Scientist: What is the target?

Colleague: A bacterial protein containing a pyruvate:ferredoxin oxidoreductase core domain; our sequence may be just one domain of it. The site combines helices with neighboring loops and carries both charged and hydrophobic side chains.

Scientist: The target sequence is: MDDPDEARILVLGWGSTYGPITAAVRRLRKDGFPVAQAHLRHLNPFPRNLDEVLERYDKVVLPEMNLGQLATLIRAKYLTNIHSVTQVNGMPFKAAQLAEAVQEASRAQ

The starting nanobody, numbered sequentially along its chain, is: QVQLQESGGGLVQAGGSLRLSCAASGSNIRNYAMGWYRQAPGKEREFVAGIFNEGYTSYADSVKGRFTISRDNDTVYLQMNSLKPEDTAVYYCAARNQSRNRGGSRKIYWGQGTQVTVSS

A model of the two together, with the target as the first chain:
């Protein structure tokens, strides 16, 4: 993981969102916005330290190409807040779109 | 410190209804996500329903359409309709502060549990 020391926001993904998320993270970092990235290969079982990892950050943004499948699982397992960003139109996320969503999440309370 | 007290459990016939309540006490409790989990003998505890910031709710697939979670300030409710013997379990209320912080892990608070028994 290529994470700046001061990142307060984690972008978490799984499956086919790796490329778009990586591109969005690079765009944000070039603009001076520190952000961390993590990606899950498997959902069952979850990594045993997932909650501990998520707790290191002020916000967790989770882009998904569905109605929020992973966000629902994480909320269920850990009773924890996740900033879900969903797209169900069959098109990949664009890097600019994801970067804007992450910045918007950083401004939300 | 958060303290949670469940009530409303009991014995009911299949097809019946129960309403569980969880009274929460503690500072800033309105900023906590609240949820219900259940554990049947010999099984792992499982998520039933949760209510999060701005009223977002989530349900386990096995209870969708039959159970409704709701919240009134410091109290969270679980309305359980069309109960089945498979719903028999100890039901636990849980709470977790929704405000993250960088310096530590947010604790999940648990109630003592209330028994729900659904007979055929």

Colleague: None of these binders has been made or tested, so structures and binding effects alike are computed. Each mutant is built on the best design so far and compared with it.

Scientist: In the binder's CDR2, Phe52 rests against the target's Arg75, Leu79 and Thr80, and Tyr56 hydrogen-bonds to Arg75. In CDR3, Arg106 forms a salt bridge with Glu55 and hydrogen bonds with Thr80 and Asn81. What happens to binding with F52R+Y56F+R106D?

Colleague: It probably deteriorates sharply, and no reliable complex is predicted. Arg52 would face the target's Arg75 and Asp106 its Glu55, so either repulsion could contribute.

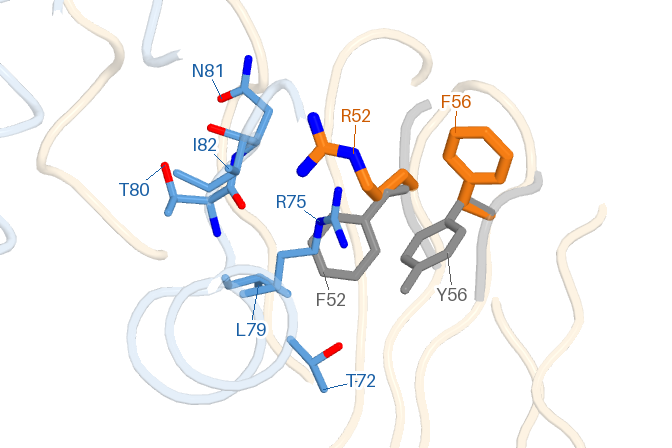
F52R and Y56F on the earlier pose near Arg75, Leu79 and Thr80, with old side chains gray, new ones orange and target residues blue. These views use one predicted model apiece and draw its polar contacts as dashes; the text follows the consensus of the predictions, so the two can differ.

Scientist: Arg96 in CDR3 pairs with the target's Asp51 and Glu55, hydrogen-bonds to the Tyr78 backbone and touches Leu79. Is R96Y likely to hurt?

Colleague: Yes, likely a great deal, leaving no dependable pose. Tyrosine cannot form those salt bridges, which probably anchor the loop.

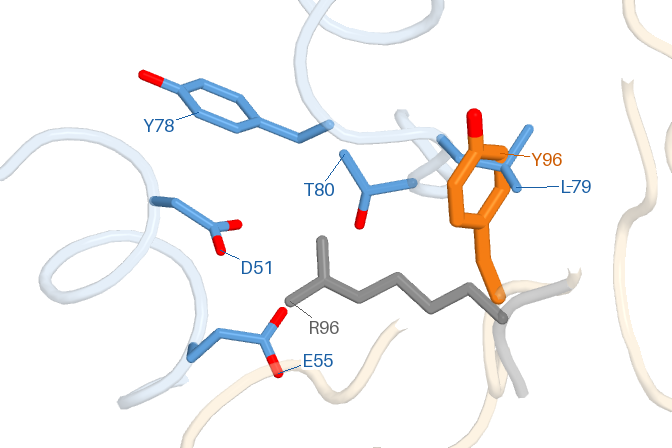
R96Y on the earlier pose, near Asp51, Glu55, Tyr78 and Leu79.

Scientist: Tyr56 both packs against and hydrogen-bonds to the target's Arg75. Would Y56L make the binder worse or better?

Colleague: Better, by prediction, so we keep it. Leucine still lies against Arg75. The hydrogen bond appears dispensable, though the contacts don't explain the gain.

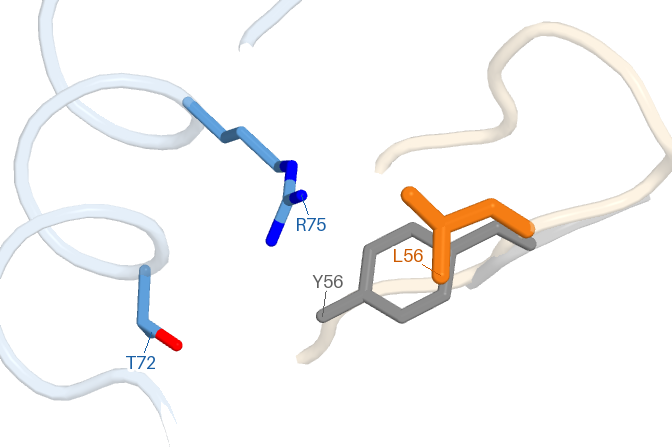
Y56L beside Thr72 and Arg75.

Scientist: What happens in the F52L+S105I+R106K mutant? It replaces the Phe52 ring, Arg106 with its polar network, and CDR3's Ser105, which grazes the target's Glu55.

Colleague: Binding likely falls steeply, and the pose becomes uncertain. Lysine preserves the charge, so lost ring packing is one suspect, but the mutations aren't separated here.

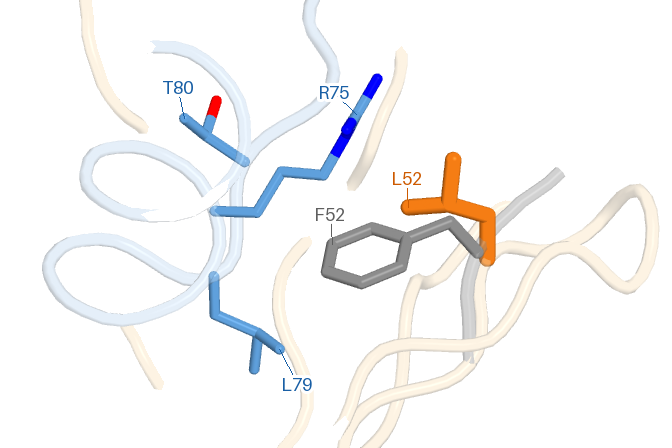
F52L on the earlier pose, near Arg75, Leu79 and Thr80.

Scientist: Thr57 in CDR2 has no lasting target contact. What does T57I do to binding?

Colleague: It probably stays level. Isoleucine doesn't engage the target either, and we retain threonine.

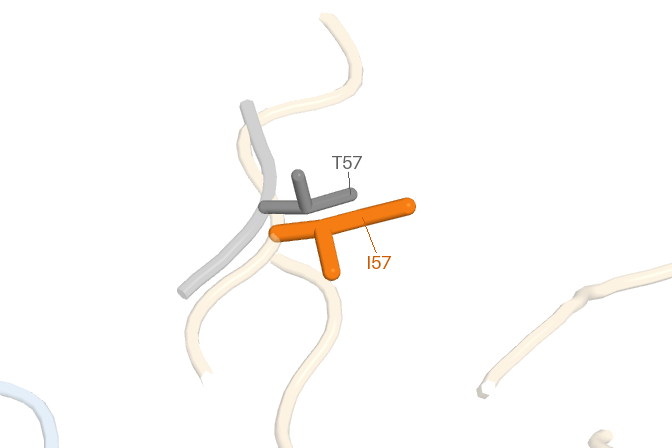
T57I, with no target residue close enough to show.

Scientist: Gly35 in CDR1 brushes the target's Leu79. CDR3's Arg100 pairs with Glu55, lies against Tyr57 and Asp58, and hydrogen-bonds to Thr80 and the Leu54 and Asn81 backbones. Is G35S+R100E likely to hurt?

Colleague: Yes, severely, with no convincing pose predicted. Glutamate would meet acidic residues and cannot donate hydrogen bonds to backbone carbonyls. That is the likelier cause, though Ser35 may contribute.

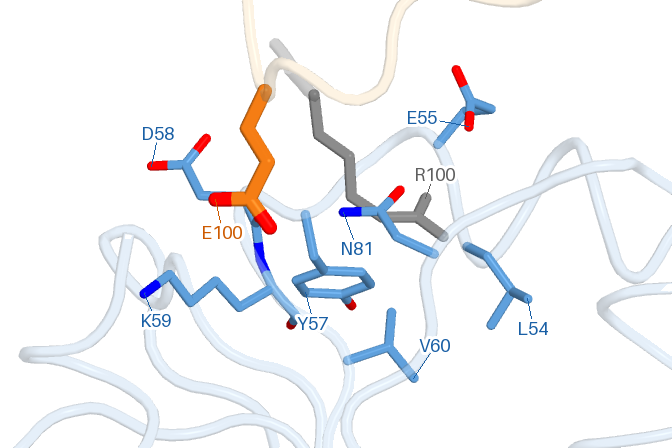
R100E on the earlier pose, near Leu54, Glu55, Tyr57, Asp58 and Asn81.

Scientist: Would F52M+R106H be worse or better? It replaces the ring on the target's Leu79 and an arginine paired with Glu55.

Colleague: Far worse in the prediction, with no settled pose. Methionine lacks a flat face, and histidine is shorter and mostly neutral; either might matter.

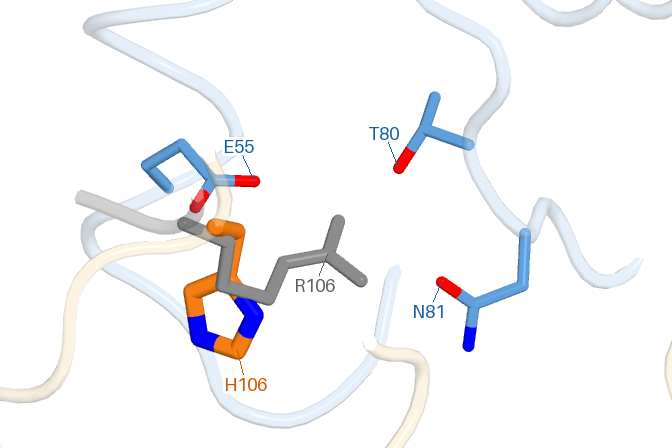
R106H on the earlier pose, near Glu55, Thr80 and Asn81.

Scientist: In CDR3, Asn101 and Gly104 skim the target's Glu55, while Lys107 makes no steady contact. What happens with N101R+G104L+K107P?

Colleague: Binding likely stays put, so none is kept. Arg101 only grazes Asp58 and the other two remain free, although Arg100 gains a hydrogen bond to Asn81. These positions seem peripheral.

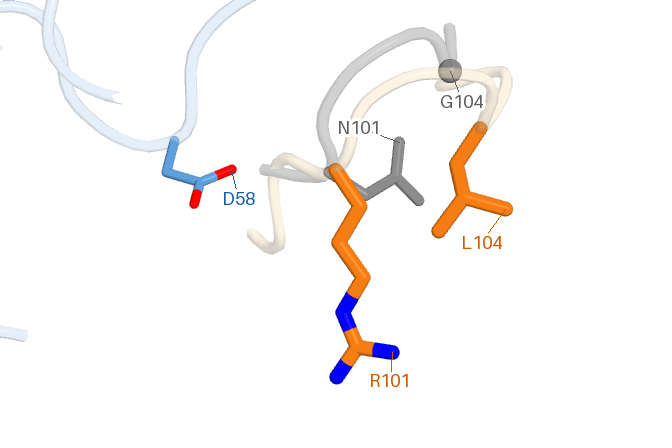
N101R and G104L, with the target's Asp58.

Scientist: What about G103Q+R106Q? Gly103 in CDR3 is clear of the target, while Arg106 holds Glu55, Thr80 and Asn81.

Colleague: Binding probably stays level, and we keep neither. Gln103 stays clear and Gln106 scarcely reaches Glu55. Phe52 gains contact with Asn81, while Leu56 loses Arg75 and Arg100 loses Asp58. Despite its many contacts, Arg106 appears replaceable, which points toward position 52 in the earlier combinations.

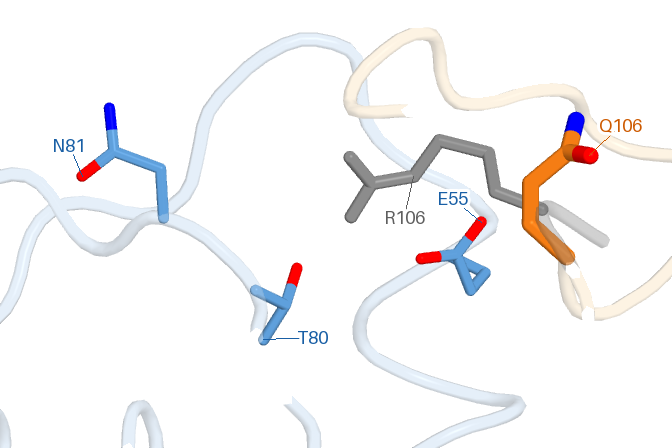
R106Q near Glu55, Thr80 and Asn81.

Scientist: Ala33 in CDR1 sits against the target's Leu79, and Ser58 in CDR2 just reaches Thr72. Is A33Y+S58G likely to hurt?

Colleague: Yes, a large loss is predicted. Tyr33 touches Arg75 and Leu79 and Gly58 grazes Ala76, but Arg100 leaves the target's Tyr57. The bulky ring may shift the binder, or glycine may loosen CDR2.

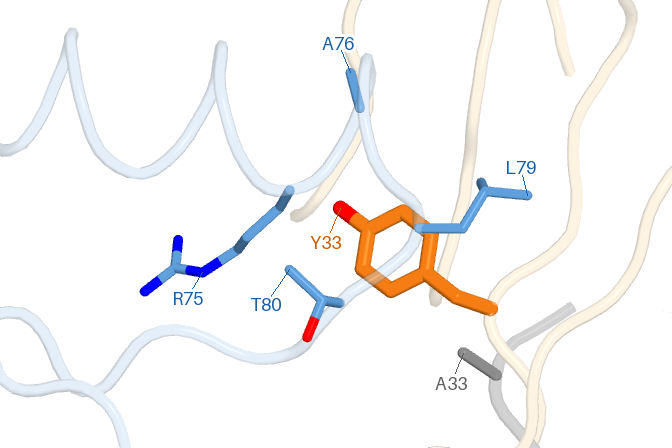
A33Y near Arg75, Ala76, Leu79 and Thr80.

Scientist: Would F52L alone be worse or better, given the ring's contacts with the target's Arg75, Leu79 and Thr80?

Colleague: Much worse, as modelled. Leucine retains only Arg75, and Arg100 again loses the target's Tyr57. The broad ring seems necessary to span this patch, consistent with every mutant that replaces it.

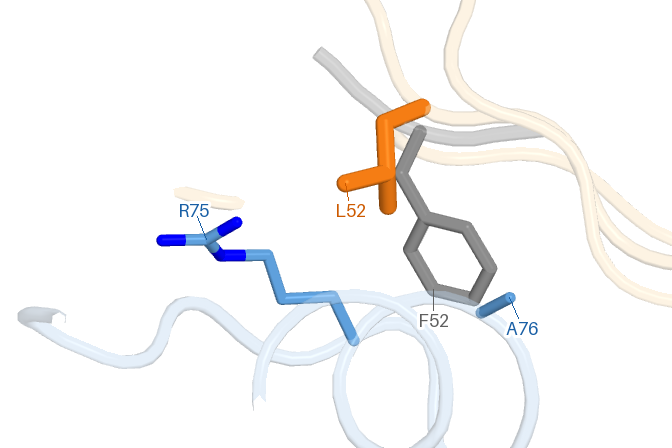
F52L near Arg75 and Ala76, with the old binder laid onto the new pose.

Scientist: Ser58 hardly touches the target's Thr72, and Gln98 in CDR3 hydrogen-bonds to Asn81 through its backbone. What happens in the S58E+Q98L mutant?

Colleague: Binding likely goes up, and both carry forward. Glu58 packs against Thr72 and Arg75, hydrogen-bonding to the first and forming a salt bridge with the second. Leu98 keeps the backbone bond and adds packing on Asn81. Either could help.

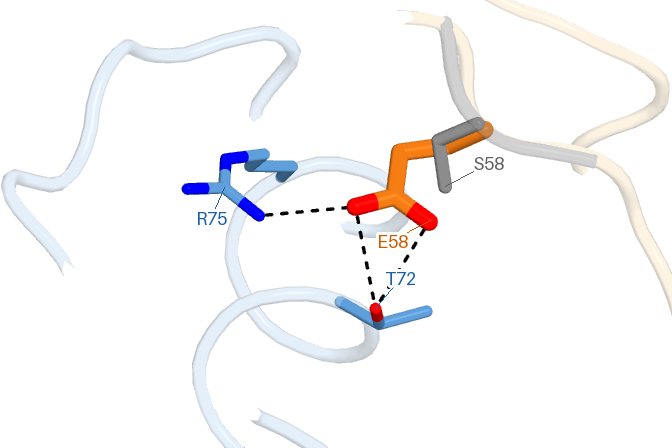
S58E beside Thr72 and Arg75.

Scientist: Asn97 in CDR3 has no stable target contact. What does N97S do to binding?

Colleague: It probably stays level, so asparagine remains. Serine makes no contact either, and Arg106 loses its hydrogen bond to Asn81 at no apparent cost.

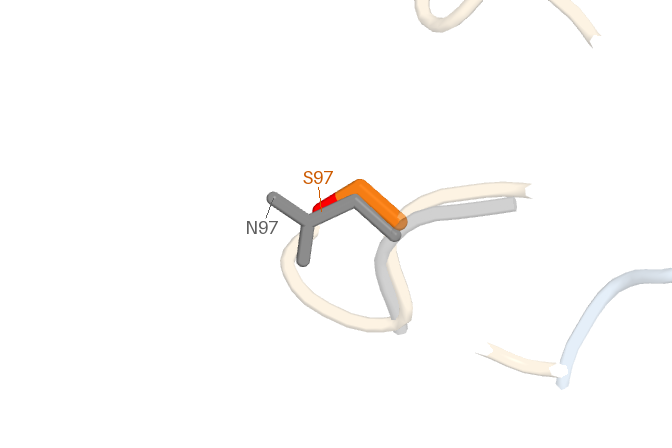
N97S, with no target residue near enough to draw.

Scientist: Ala33 touches only the target's Leu79, and CDR3's Ser99 and Ser105 have no steady partners now. Is A33I+S99I+S105R likely to hurt?

Colleague: No, it should help, and all three are kept. Ile33 covers Leu79, Thr80 and Asn81. Arg105 lies along Asp51, Glu52 and Glu55, forming a salt bridge with Asp51. Ile99 stays free, so fuller packing and added charge pairing are the likely sources.

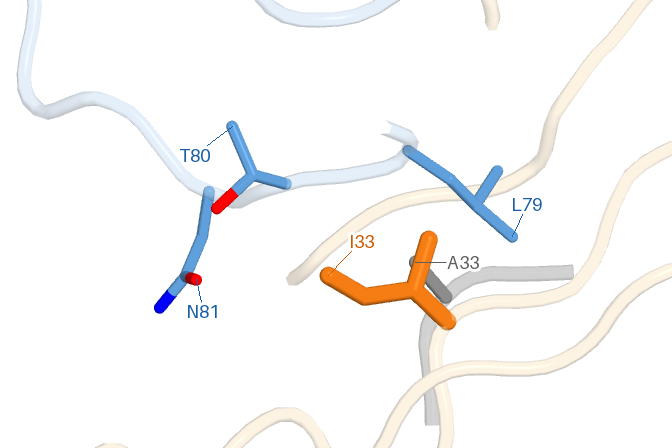
A33I against Leu79, Thr80 and Asn81.

Scientist: Would G35A+R96E+L98F be worse or better? Gly35 borders the target's Leu79, Arg96 bridges Asp51 and Glu55, and Leu98 contacts Asn81.

Colleague: Predicted to be far worse, without a trustworthy pose. Glu96 would face two carboxylates, and R96Y already suggests that arginine matters there. The other mutations can't be judged separately.

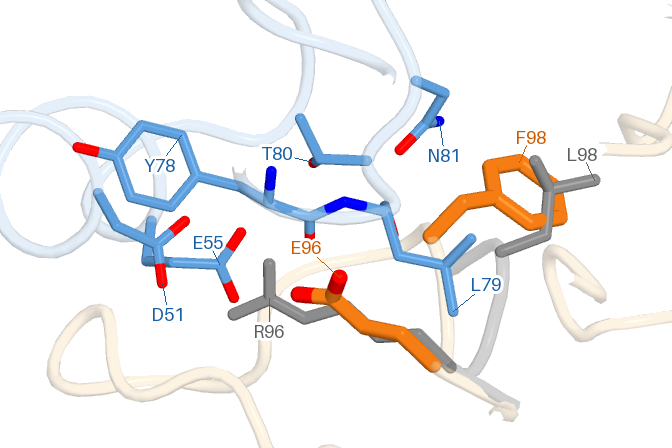
R96E and L98F on the earlier pose, near Asp51, Glu55, Leu79 and Asn81.

Scientist: Arg102 in CDR3 now only brushes the target's Asp5, Glu6, Arg56 and Asp58. What happens with R102D?

Colleague: Binding likely goes down. Asp102 has no steady partner. The binder's Asn53 gains a backbone bond to Asn81, but Leu98 and Arg100 lose bonds to that residue, and Arg100 also releases Thr80. Negative charge near this mostly acidic surface may displace the loop.

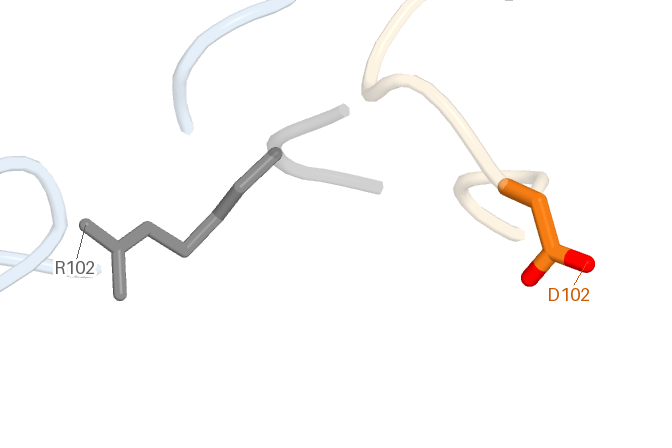
R102D, with the old binder laid onto the new pose and no target residue close enough to show.

Scientist: The binder's Glu58 engages the target's Thr72 and Arg75. What does E58D do to binding?

Colleague: It probably deteriorates. Aspartate preserves the hydrogen bond and salt bridge but no longer packs against Arg75. Arg100 gains a bond to Asn81 and loses one to Leu54, and Arg105 loses packing on Asp51. Length seems to matter as well as charge.

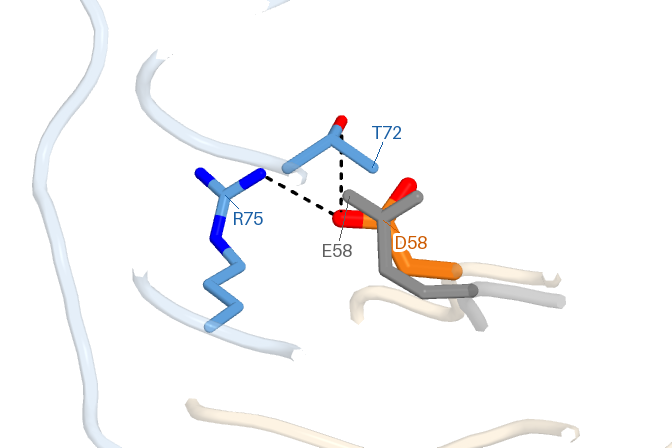
E58D beside Thr72 and Arg75.

Scientist: Ile33 covers the target's Leu79 through Asn81, Glu58 holds Thr72 and Arg75, and Arg105 pairs with Asp51. Is I33A+E58T+R105S likely to hurt?

Colleague: Yes, it likely does. Ala33 reaches only Leu79, Thr58 grazes Thr72 and Arg75, and Ser105 skims Glu55. Lost packing and salt bridges probably share the blame.

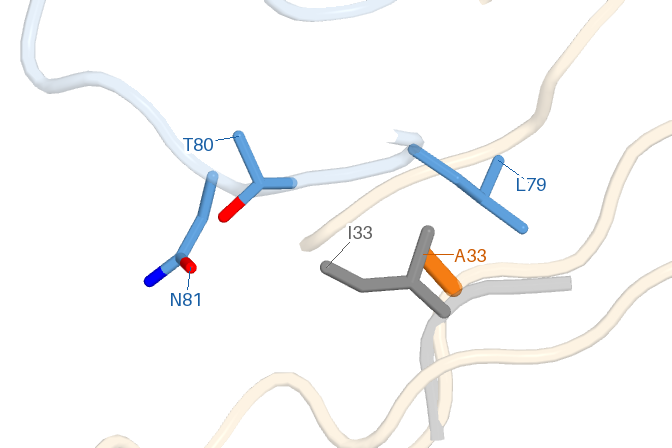
I33A near Leu79, Thr80 and Asn81.

Scientist: Which design is best overall?

Colleague: The one carrying A33I+Y56L+S58E+Q98L+S99I+S105R, with a confidently modelled interface and far better predicted binding than the start.

Its sequence is: QVQLQESGGGLVQAGGSLRLSCAASGSNIRNYIMGWYRQAPGKEREFVAGIFNEGLTEYADSVKGRFTISRDNDTVYLQMNSLKPEDTAVYYCAARNLIRNRGGRRKIYWGQGTQVTVSS

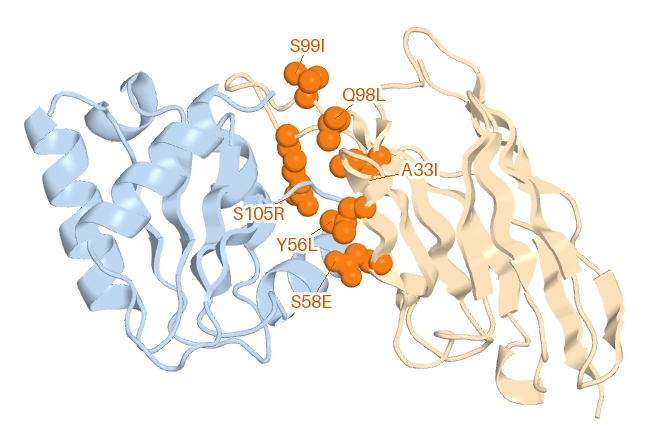
The final complex, target pale blue and binder pale orange, with side chains that differ from the start as orange spheres.

Scientist: So what does this target want from a binder?

Colleague: The predictions favor arginines facing the acidic patch around the target's Asp51 and Glu55: Arg96 most clearly, probably Arg100, and Arg105 in support. Position 106 tolerates glutamine. Around the target's Leu79 through Asn81, they favor Phe52's ring, flanked by aliphatic Ile33 and Leu98. At the target's Arg75, they favor Leu56 and the reach and charge of Glu58. The framework's Tyr37 and Phe47 also contact Ala76, but are never varied.

They argue against replacing Phe52 or Arg96, shortening Glu58, or putting acidic residues at 96, 100 or 102, and, less certainly, against a bulky ring at 33.